# Reading a nanobody interface, one swap at a time

Q: What is the target, and what does the starting binder look like?

A: The target is an anti-anti-sigma factor from the bacterium Stenotrophobium rhamnosiphilum, possibly one domain of it. The binder is a nanobody, a single antibody domain that makes contact mainly through three loops, CDR1 to CDR3. Residue numbers simply count along each chain.

The target sequence: MANSMTTLPTTLSFSTVSALLPQADTLIASGALDLSGVTRADSAGISLLLELNRRAQARGVQLRMTGANEQIRSLLSFFGLDEILTLA

The starting nanobody: QVQLVETGGGLVQAGGSLRLSCAASGNISSILATGWFRQAPGKQRELVAAIDDEGFIRYADSVKGRFTISRDNTKGSVYLQMNSLKPEDTAVYYCAALARGPSDKSYDYWGRGTQVTVSS

In silico complex, binder last:
Amino acid sequence: MANSMTTLPTTLSFSTVSALLPQADTLIASGALDLSGVTRADSAGISLLLELNRRAQARGVQLRMTGANEQIRSLLSFFGLDEILTLA
Amino acid sequence: QVQLVETGGGLVQAGGSLRLSCAASGNISSILATGWFRQAPGKQRELVAAIDDEGFIRYADSVKGRFTISRDNTKGSVYLQMNSLKPEDTAVYYCAALARGPSDKSYDYWGRGTQVTVSS
């Protein structure tokens, strides 16, 4: 069980994303993804969020991303990704 | 503070090419992402292309395959190569940057814009 992954790492980067992808179904299971502990995301991190959203959509679930800090929210909005992702 | 200056706009025939440049000055180490936005008369401003400080790139669907964004990290310059231009690409093109500020806040900075006109 991937219960150690109920809280995402502080940084969503290439090195941390590779450990998270095998646990994607667990991460999206509740329909919510808690970003409150994440302070930074690089391009691999953004790709992870997009992939998790895609997998949730395939299961008929709208994945809600909660607790994103101002910098992450501004970055996603700058790229127009708030139109694809649900930021709560 | 960050200041942004666009160059490279102008008049070009349909099918032609232009290259826009965005020079950044001031606190450029605070920049998290830089992008090109455009606004045609009577339309809302829209994202054209953006690149972050680690190389993540996103394009608007209408320009994919025709436009290429790139960044020169040593100069703090961002470029937009526009190929196969169409009359519907006619707009004022703005360079914009998202920069880190104090208290974990981010701020948008905008250039004055450069006109691109594509004639038939």

Q: How does the starting design sit?

A: It covers a greasy patch on the target built around Phe78 and Phe79, with Leu75, Leu81 and Ile46 nearby. The binder's Ala33, Phe37, Leu47, Ala50, Ala96 and Leu98 meet this patch, and so does Phe56 from CDR2. Arg58 hydrogen-bonds through its side chain to the backbone of target Phe79. The rim is polar, and two spots there look awkward: binder Glu54 lies near target Asp42, and binder Arg100 near target Arg40, each a pairing of like charges.

Q: Where do the verdicts come from?

A: Each effect reported here is read from a structure prediction model's score for the interface; the structures are computed too, and nothing was measured.

## 1. Ala33, Thr34 and Arg100

Q: With respect to the target, is the candidate with Ala33 to Val, Thr34 to Ser and Arg100 to Thr predicted to bind more tightly than the incumbent?

A: No; predicted binding is weaker, and the starting design remains the incumbent. Ala33 touches target Phe78 and Phe79, but Val33 keeps only Phe78. Position 34 merely grazes Phe78 either way. Arg100 sits near target Arg40, while Thr100 reaches nothing lasting. Shedding a like-charge pairing evidently doesn't rescue the trio, perhaps because contact with the Phe patch shrinks: Ala50 and Asp52 each lose a Phe contact too. The three swaps can't be separated.

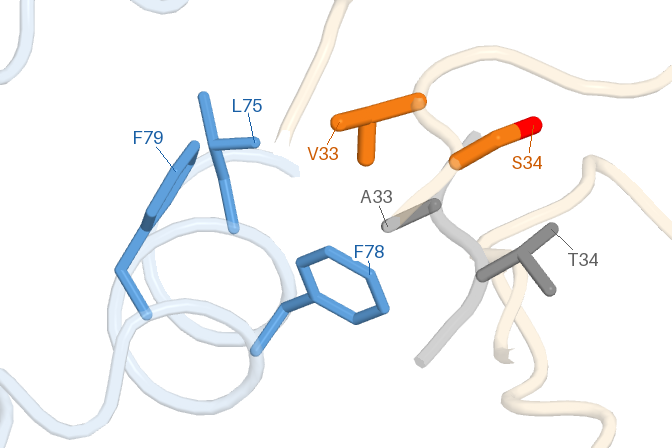
Ala33 to Val and Thr34 to Ser near target Leu75, Phe78 and Phe79, with the old side chains in gray, the new ones in orange and the target's residues in blue. Only one of the repeated predictions is pictured each time, with dashes for its possible hydrogen bonds; the description keeps to bonds found in a majority of the models.

## 2. Ser106

Q: If Ser106 to Gly were adopted, would it be worth keeping for predicted binding?

A: No, predicted binding declines with it, so Ser106 stays. This CDR3 serine lightly touches target Gln71 and Ser74; Gly106 retains only a faint touch on Ser74. Glycine has no side chain to offer Gln71, which probably accounts for the loss.

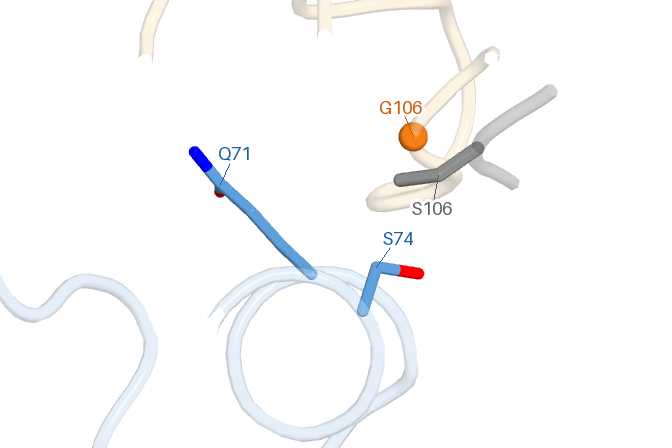
Ser106 to Gly, with target Gln71 and Ser74.

## 3. Leu32

Q: Claim: the Leu32 to Ile variant and the incumbent are predicted to bind the target about equally. True or false?

A: True, about equally, and the incumbent is kept. Neither Leu32 nor Ile32, in CDR1, has a lasting contact with the target. The two side chains are similar in size and greasiness, so a small effect is unsurprising. Glu54 does pick up a hydrogen bond to target Ser43 in this model, without a visible benefit.

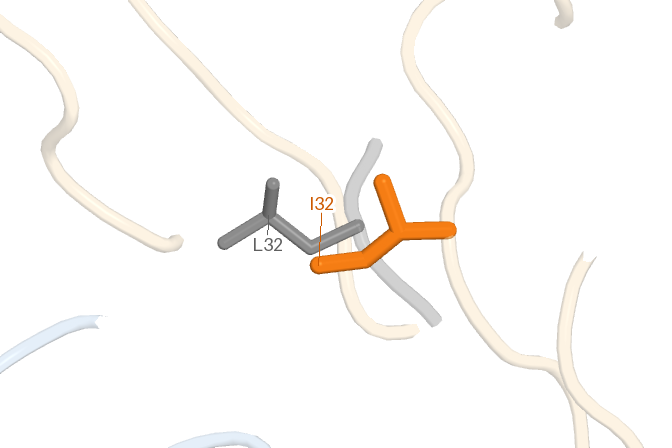
Leu32 to Ile, with no target residue close enough to be drawn.

## 4. Thr34, Asp52 and Ser106

Q: Is the candidate with Thr34 to Met, Asp52 to Thr and Ser106 to Thr predicted to bind the target more tightly than the incumbent?

A: Yes, it is predicted to bind more tightly, and all three swaps are carried forward. Met34 still only grazes target Phe78. Thr52 keeps Asp52's contact with Phe79 and adds a hydrogen bond to Ser43. Thr106 rests against Gln71 and hydrogen-bonds to Ser74, where Ser106 had light touches. Neighbouring Glu54 also bonds to Ser43. The new polar contacts may explain the gain, though no single swap can claim it.

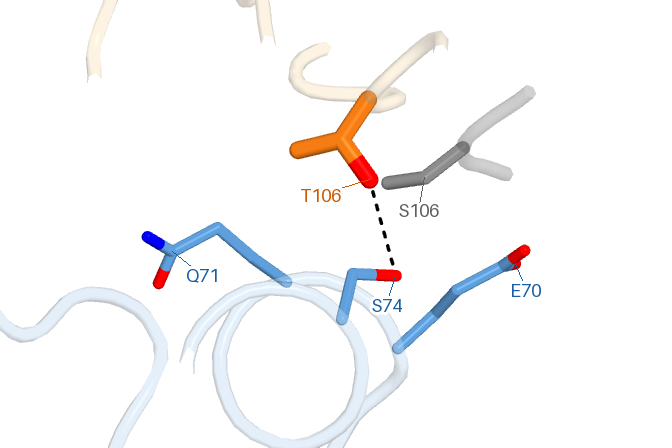
Ser106 to Thr, with target Glu70, Gln71 and Ser74.

## 5. Asp104

Q: If Asp104 to Asn were adopted, would predicted binding improve enough to keep it?

A: Not especially; predicted binding barely changes, and Asp104 stays. In the incumbent, this CDR3 aspartate forms a salt bridge with target Arg40. Asn104 is uncharged and gives that up, lightly touching Glu70 and Gln71 instead. The salt bridge therefore seems to contribute little overall, perhaps because the new touches offset it.

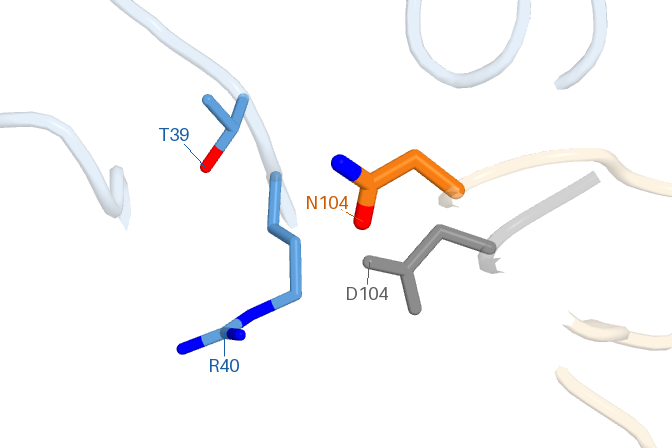
Asp104 to Asn, with target Thr39 and Arg40.

## 6. Ala33, Met34 and Thr52

Q: Claim: the variant with Ala33 to Val, Met34 to Thr and Thr52 to Leu is predicted to bind about as well as the incumbent. True or false?

A: False; it is predicted to bind far worse, so none of the three is kept. Val33 still meets target Phe78 and Phe79, and Thr34 grazes Phe78 much as Met34 did. Leu52 touches Ser43 and Phe79 but can't make Thr52's side-chain hydrogen bond to Ser43. Meanwhile Phe56 loses Ile46, Leu50 and Leu81. That lost greasy contact is a likely part of the drop, whichever swap causes it.

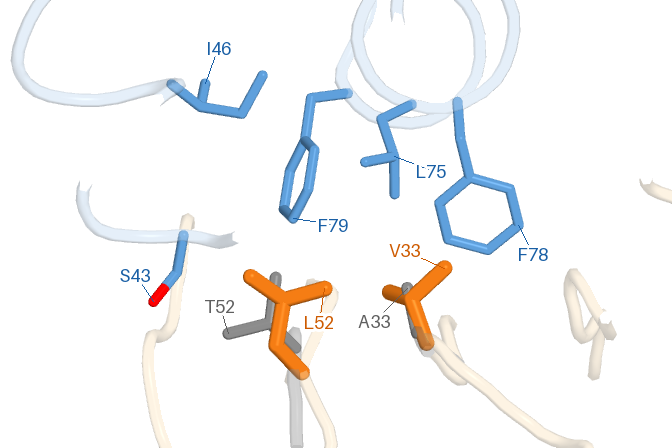
Ala33 to Val and Thr52 to Leu, with target Ser43, Ile46, Leu75, Phe78 and Phe79.

## 7. Phe56, Arg58 and Leu98

Q: Does the candidate with Phe56 to Ser, Arg58 to Val and Leu98 to Ser come out as a tighter predicted binder than the incumbent?

A: No; predicted binding is far weaker, and the incumbent stands. Before the swaps, Phe56 covers target Ile46, Leu50, Phe79 and Leu81, Arg58 bonds to the backbone of Phe79 and Gly80, and Leu98 meets Ser74, Leu75 and Phe78. Afterwards the model can't place the binder reliably, so new contacts can't be read. Two small polar serines in greasy spots, plus a valine that can't replace arginine's hydrogen bonds, plausibly remove too much at once.

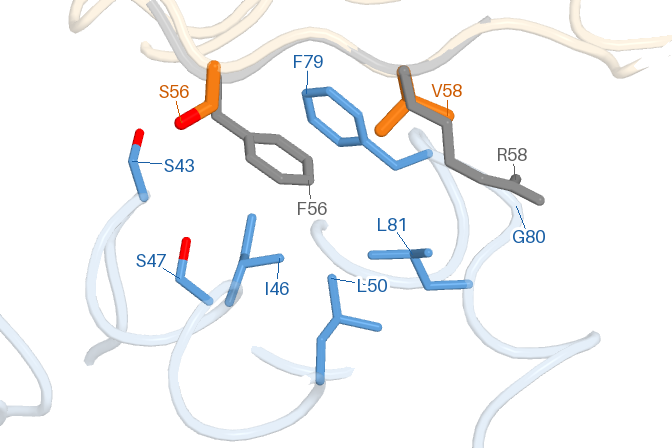
Phe56 to Ser and Arg58 to Val, laid onto the earlier design's pose, with target Ser43, Ile46, Ser47, Leu50, Phe79, Gly80 and Leu81.

## 8. Lys105

Q: Would Lys105 to Arg be worth adopting for predicted binding?

A: Not especially; predicted binding barely changes, and Lys105 stays. Lys105, in CDR3, has no lasting target contact, and Arg105 only brushes target Glu70. The positive charge is the same in both, which fits a small effect. Glu54 loses some contact with Ser43.

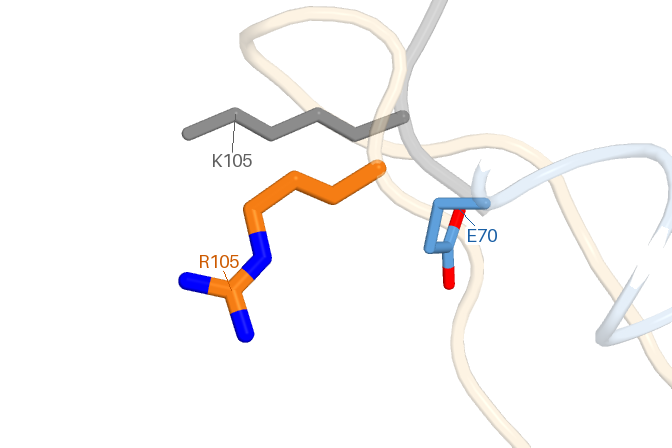
Lys105 to Arg, with target Glu70.

## 9. Leu32, Phe56 and Ala96

Q: Claim: with Leu32 to Ala, Phe56 to Tyr and Ala96 to Trp, the candidate and the incumbent are predicted to bind about equally. True or false?

A: False; the candidate is predicted to bind far worse, and it is dropped. Leu32 had only a light touch on target Gln71, but Phe56 lay across the greasy patch and Ala96 sat against Phe78. The model finds no trustworthy placement for the variant. Tryptophan is far larger than alanine, so crowding at position 96 is a reasonable suspicion, but the trio hides which swap matters.

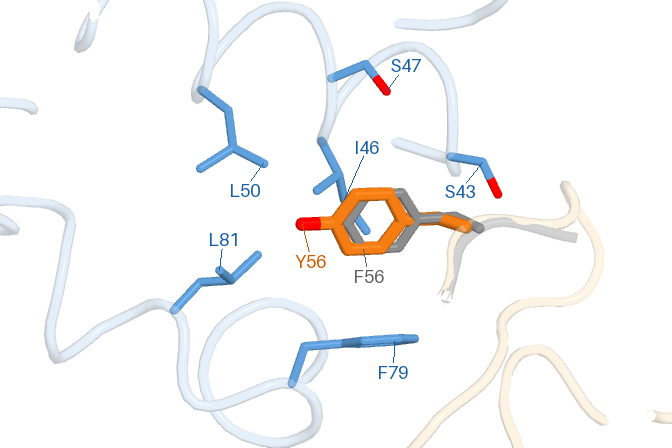
Phe56 to Tyr, laid onto the earlier design's pose, with target Ser43, Ile46, Ser47, Leu50, Phe79 and Leu81.

## 10. Thr106

Q: Is the Thr106 to Ala candidate predicted to bind the target more tightly than the incumbent?

A: No, predicted binding is essentially unchanged, and Thr106 stays. Ala106 gives up the hydrogen bond to target Ser74 but still rests against Gln71. Leu32 now meets Gln71 as well, and Asp104 pairs with it backbone to backbone. These gains may balance the lost bond.

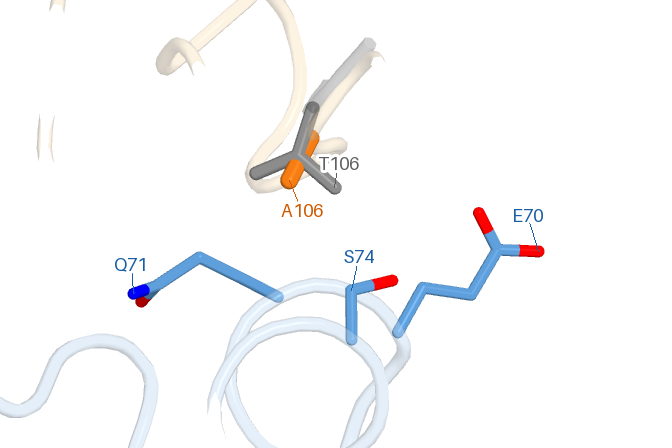
Thr106 to Ala, with target Glu70, Gln71 and Ser74.

## 11. Glu54

Q: If Glu54 to Asp were adopted, would it be worth keeping for predicted binding?

A: Yes, predicted binding improves with it, and Asp54 joins the incumbent. Glu54 already bonds to target Ser43. Asp54 keeps that bond and adds one from its side chain to Ser43's backbone. The like charge of target Asp42 remains nearby, so charge relief isn't the reason; the shorter acid may simply suit Ser43 better. The gain comes even though Thr52 loses its own bond to Ser43.

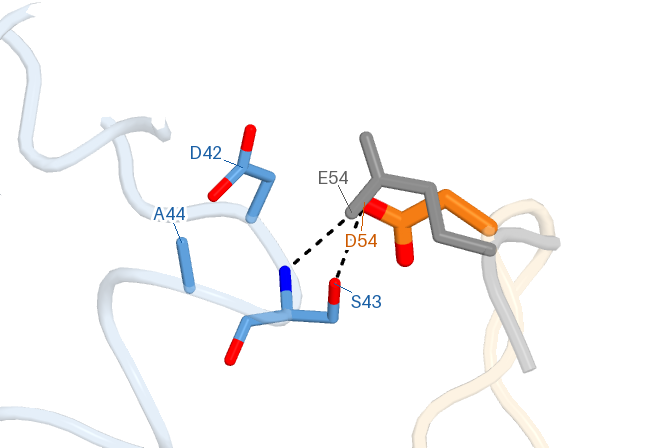
Glu54 to Asp, with target Asp42, Ser43 and Ala44.

## 12. Asp54, Arg58, Leu98 and Thr106

Q: Claim: the variant with Asp54 to Pro, Arg58 to Tyr, Leu98 to Gly and Thr106 to Ala is predicted to match the incumbent. True or false?

A: False; it is predicted to bind far worse, and the incumbent is unchanged. The swaps put at risk Asp54's bonds to target Ser43, Arg58's bond to the backbone of Phe79, and Leu98's contacts with Ser74, Leu75 and Phe78. No reliable pose emerges. Proline has no acid group to bond Ser43, and glycine has no side chain to fill leucine's place, so a combined loss is plausible. Thr106 to Ala made little difference alone.

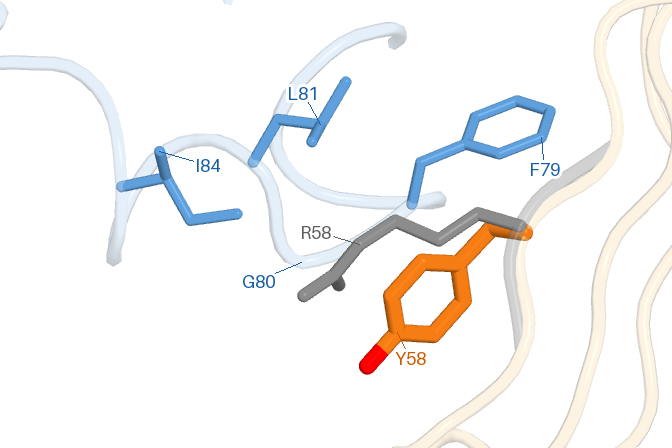
Arg58 to Tyr, laid onto the earlier design's pose, with target Phe79, Gly80, Leu81 and Ile84.

## 13. Asp54, Arg100 and Asp104

Q: Does the candidate with Asp54 to Tyr, Arg100 to Tyr and Asp104 to Gln have tighter predicted binding than the incumbent?

A: No; predicted binding is far weaker, and all three swaps are discarded. Tyr54 only skims target Asp42 and Ser43, without Asp54's hydrogen bonds. Tyr100 settles against Arg40 and Gln71, while Gln104 loses the light touch on Arg40. Losing the bonds to Ser43 is the likeliest culprit, but the three swaps arrive together.

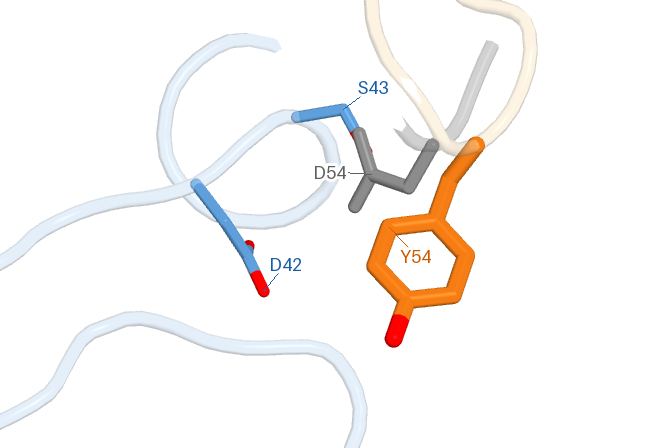
Asp54 to Tyr, with target Asp42 and Ser43.

## 14. Asp104 again

Q: With Asp54 now in place, would Asp104 to Asn be worth keeping for predicted binding?

A: Not especially; predicted binding again barely changes, and Asp104 stays. Here Asp104 only brushes target Arg40, and Asn104 only brushes Gln71. Exchanging one faint polar touch for another fits a small effect.

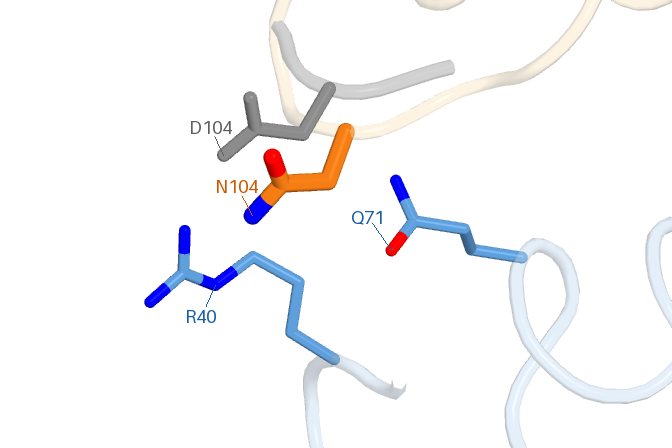
Asp104 to Asn, with target Arg40 and Gln71.

## 15. Gly55, Leu98 and Asp108

Q: Claim: the variant with Gly55 to Pro, Leu98 to Ala and Asp108 to Thr is predicted to bind as well as the incumbent. True or false?

A: False; it is predicted to bind far worse, and the incumbent stays. Ala98 keeps target Phe78 but is too small to hold Leu98's contacts with Ser74 and Leu75. Thr108 gains Phe78, and neither Gly55 nor Pro55 has a lasting contact. Asp54 also loses its bond to Ser43's backbone. The smaller side chain at 98 probably hurts, but its share is unknown.

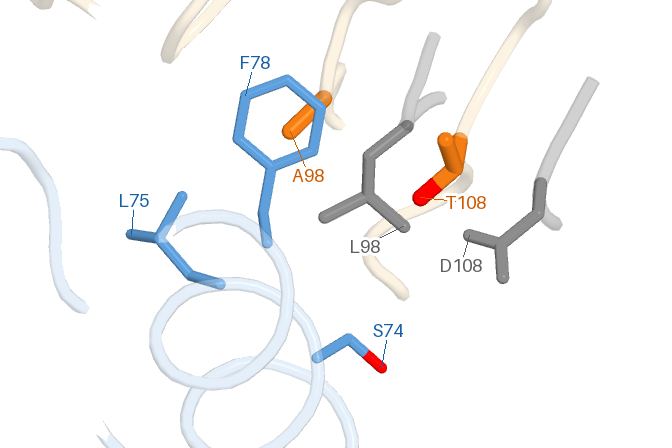
Leu98 to Ala and Asp108 to Thr, with target Ser74, Leu75 and Phe78.

## 16. Gly101, Asp104, Lys105 and Thr106

Q: Is the candidate with Gly101 to Leu, Asp104 to Asn, Lys105 to Arg and Thr106 to Ala predicted to bind more tightly than the incumbent?

A: Yes, it is predicted to bind more tightly, and all four swaps are adopted. Leu101 lightly touches target Gln71. Asn104 reaches Asn69 and pairs with Gln71 backbone to backbone. Arg105 forms a salt bridge with Glu70, and its backbone bonds to Gln71. Ala106 gives up Thr106's bond to Ser74 but keeps Gln71. The opposite charges of Arg105 and Glu70 offer a plausible reason, though the credit belongs to the group.

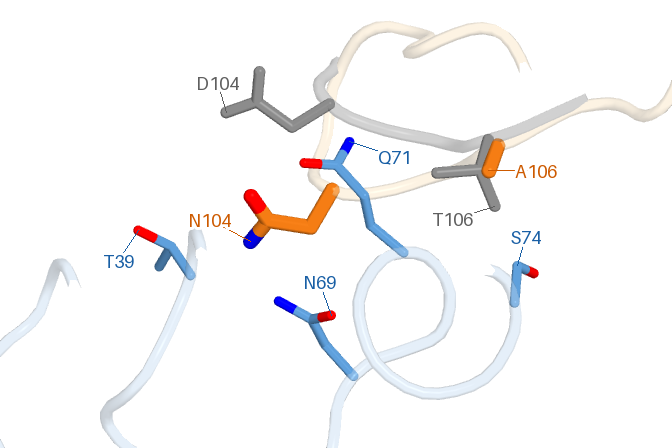
Asp104 to Asn and Thr106 to Ala, the old binder laid onto the new pose, with target Thr39, Asn69, Gln71 and Ser74.

## The overall best

Q: Which design finishes on top?

A: The last candidate does, with a predicted interface far better than the starting design's. Relative to the start it carries Met34, Thr52, Asp54, Leu101, Asn104, Arg105 and Ala106.

The final nanobody: QVQLVETGGGLVQAGGSLRLSCAASGNISSILAMGWFRQAPGKQRELVAAITDDGFIRYADSVKGRFTISRDNTKGSVYLQMNSLKPEDTAVYYCAALARLPSNRAYDYWGRGTQVTVSS

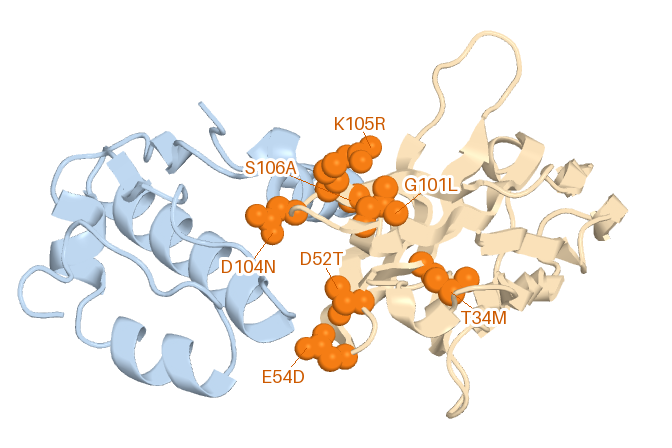
The whole final complex, target in pale blue and binder in pale orange, with the side chains that differ from the start as orange spheres.

## What this target wants from a binder

Q: Which positions carry the interface, and what should they hold?

A: The predictions favor a greasy centre. Phe56 and Leu98 cover the patch around target Phe78 and Phe79, and every candidate that replaces either one falls far behind, always alongside other swaps. Small alanines at 33 and 96 fit the same patch; Val33 and Trp96 appear only in losing groups. Arg58 is worth keeping for its bond to Phe79's backbone, with the same caution.

At the rim, Asp54 has the clearest support: it beats glutamate on its own, apparently through Ser43. Position 106 needs a side chain, since glycine loses alone, yet alanine does about as well as threonine. Asn104 and Arg105 are each neutral alone but belong to a winning group that engages Asn69, Glu70 and Gln71.

Q: What is best avoided?

A: The predictions disfavor small or polar replacements at the greasy centre, and proline or tyrosine at 54, though those came in groups. Removing Arg100 has not helped in any group, despite its closeness to target Arg40.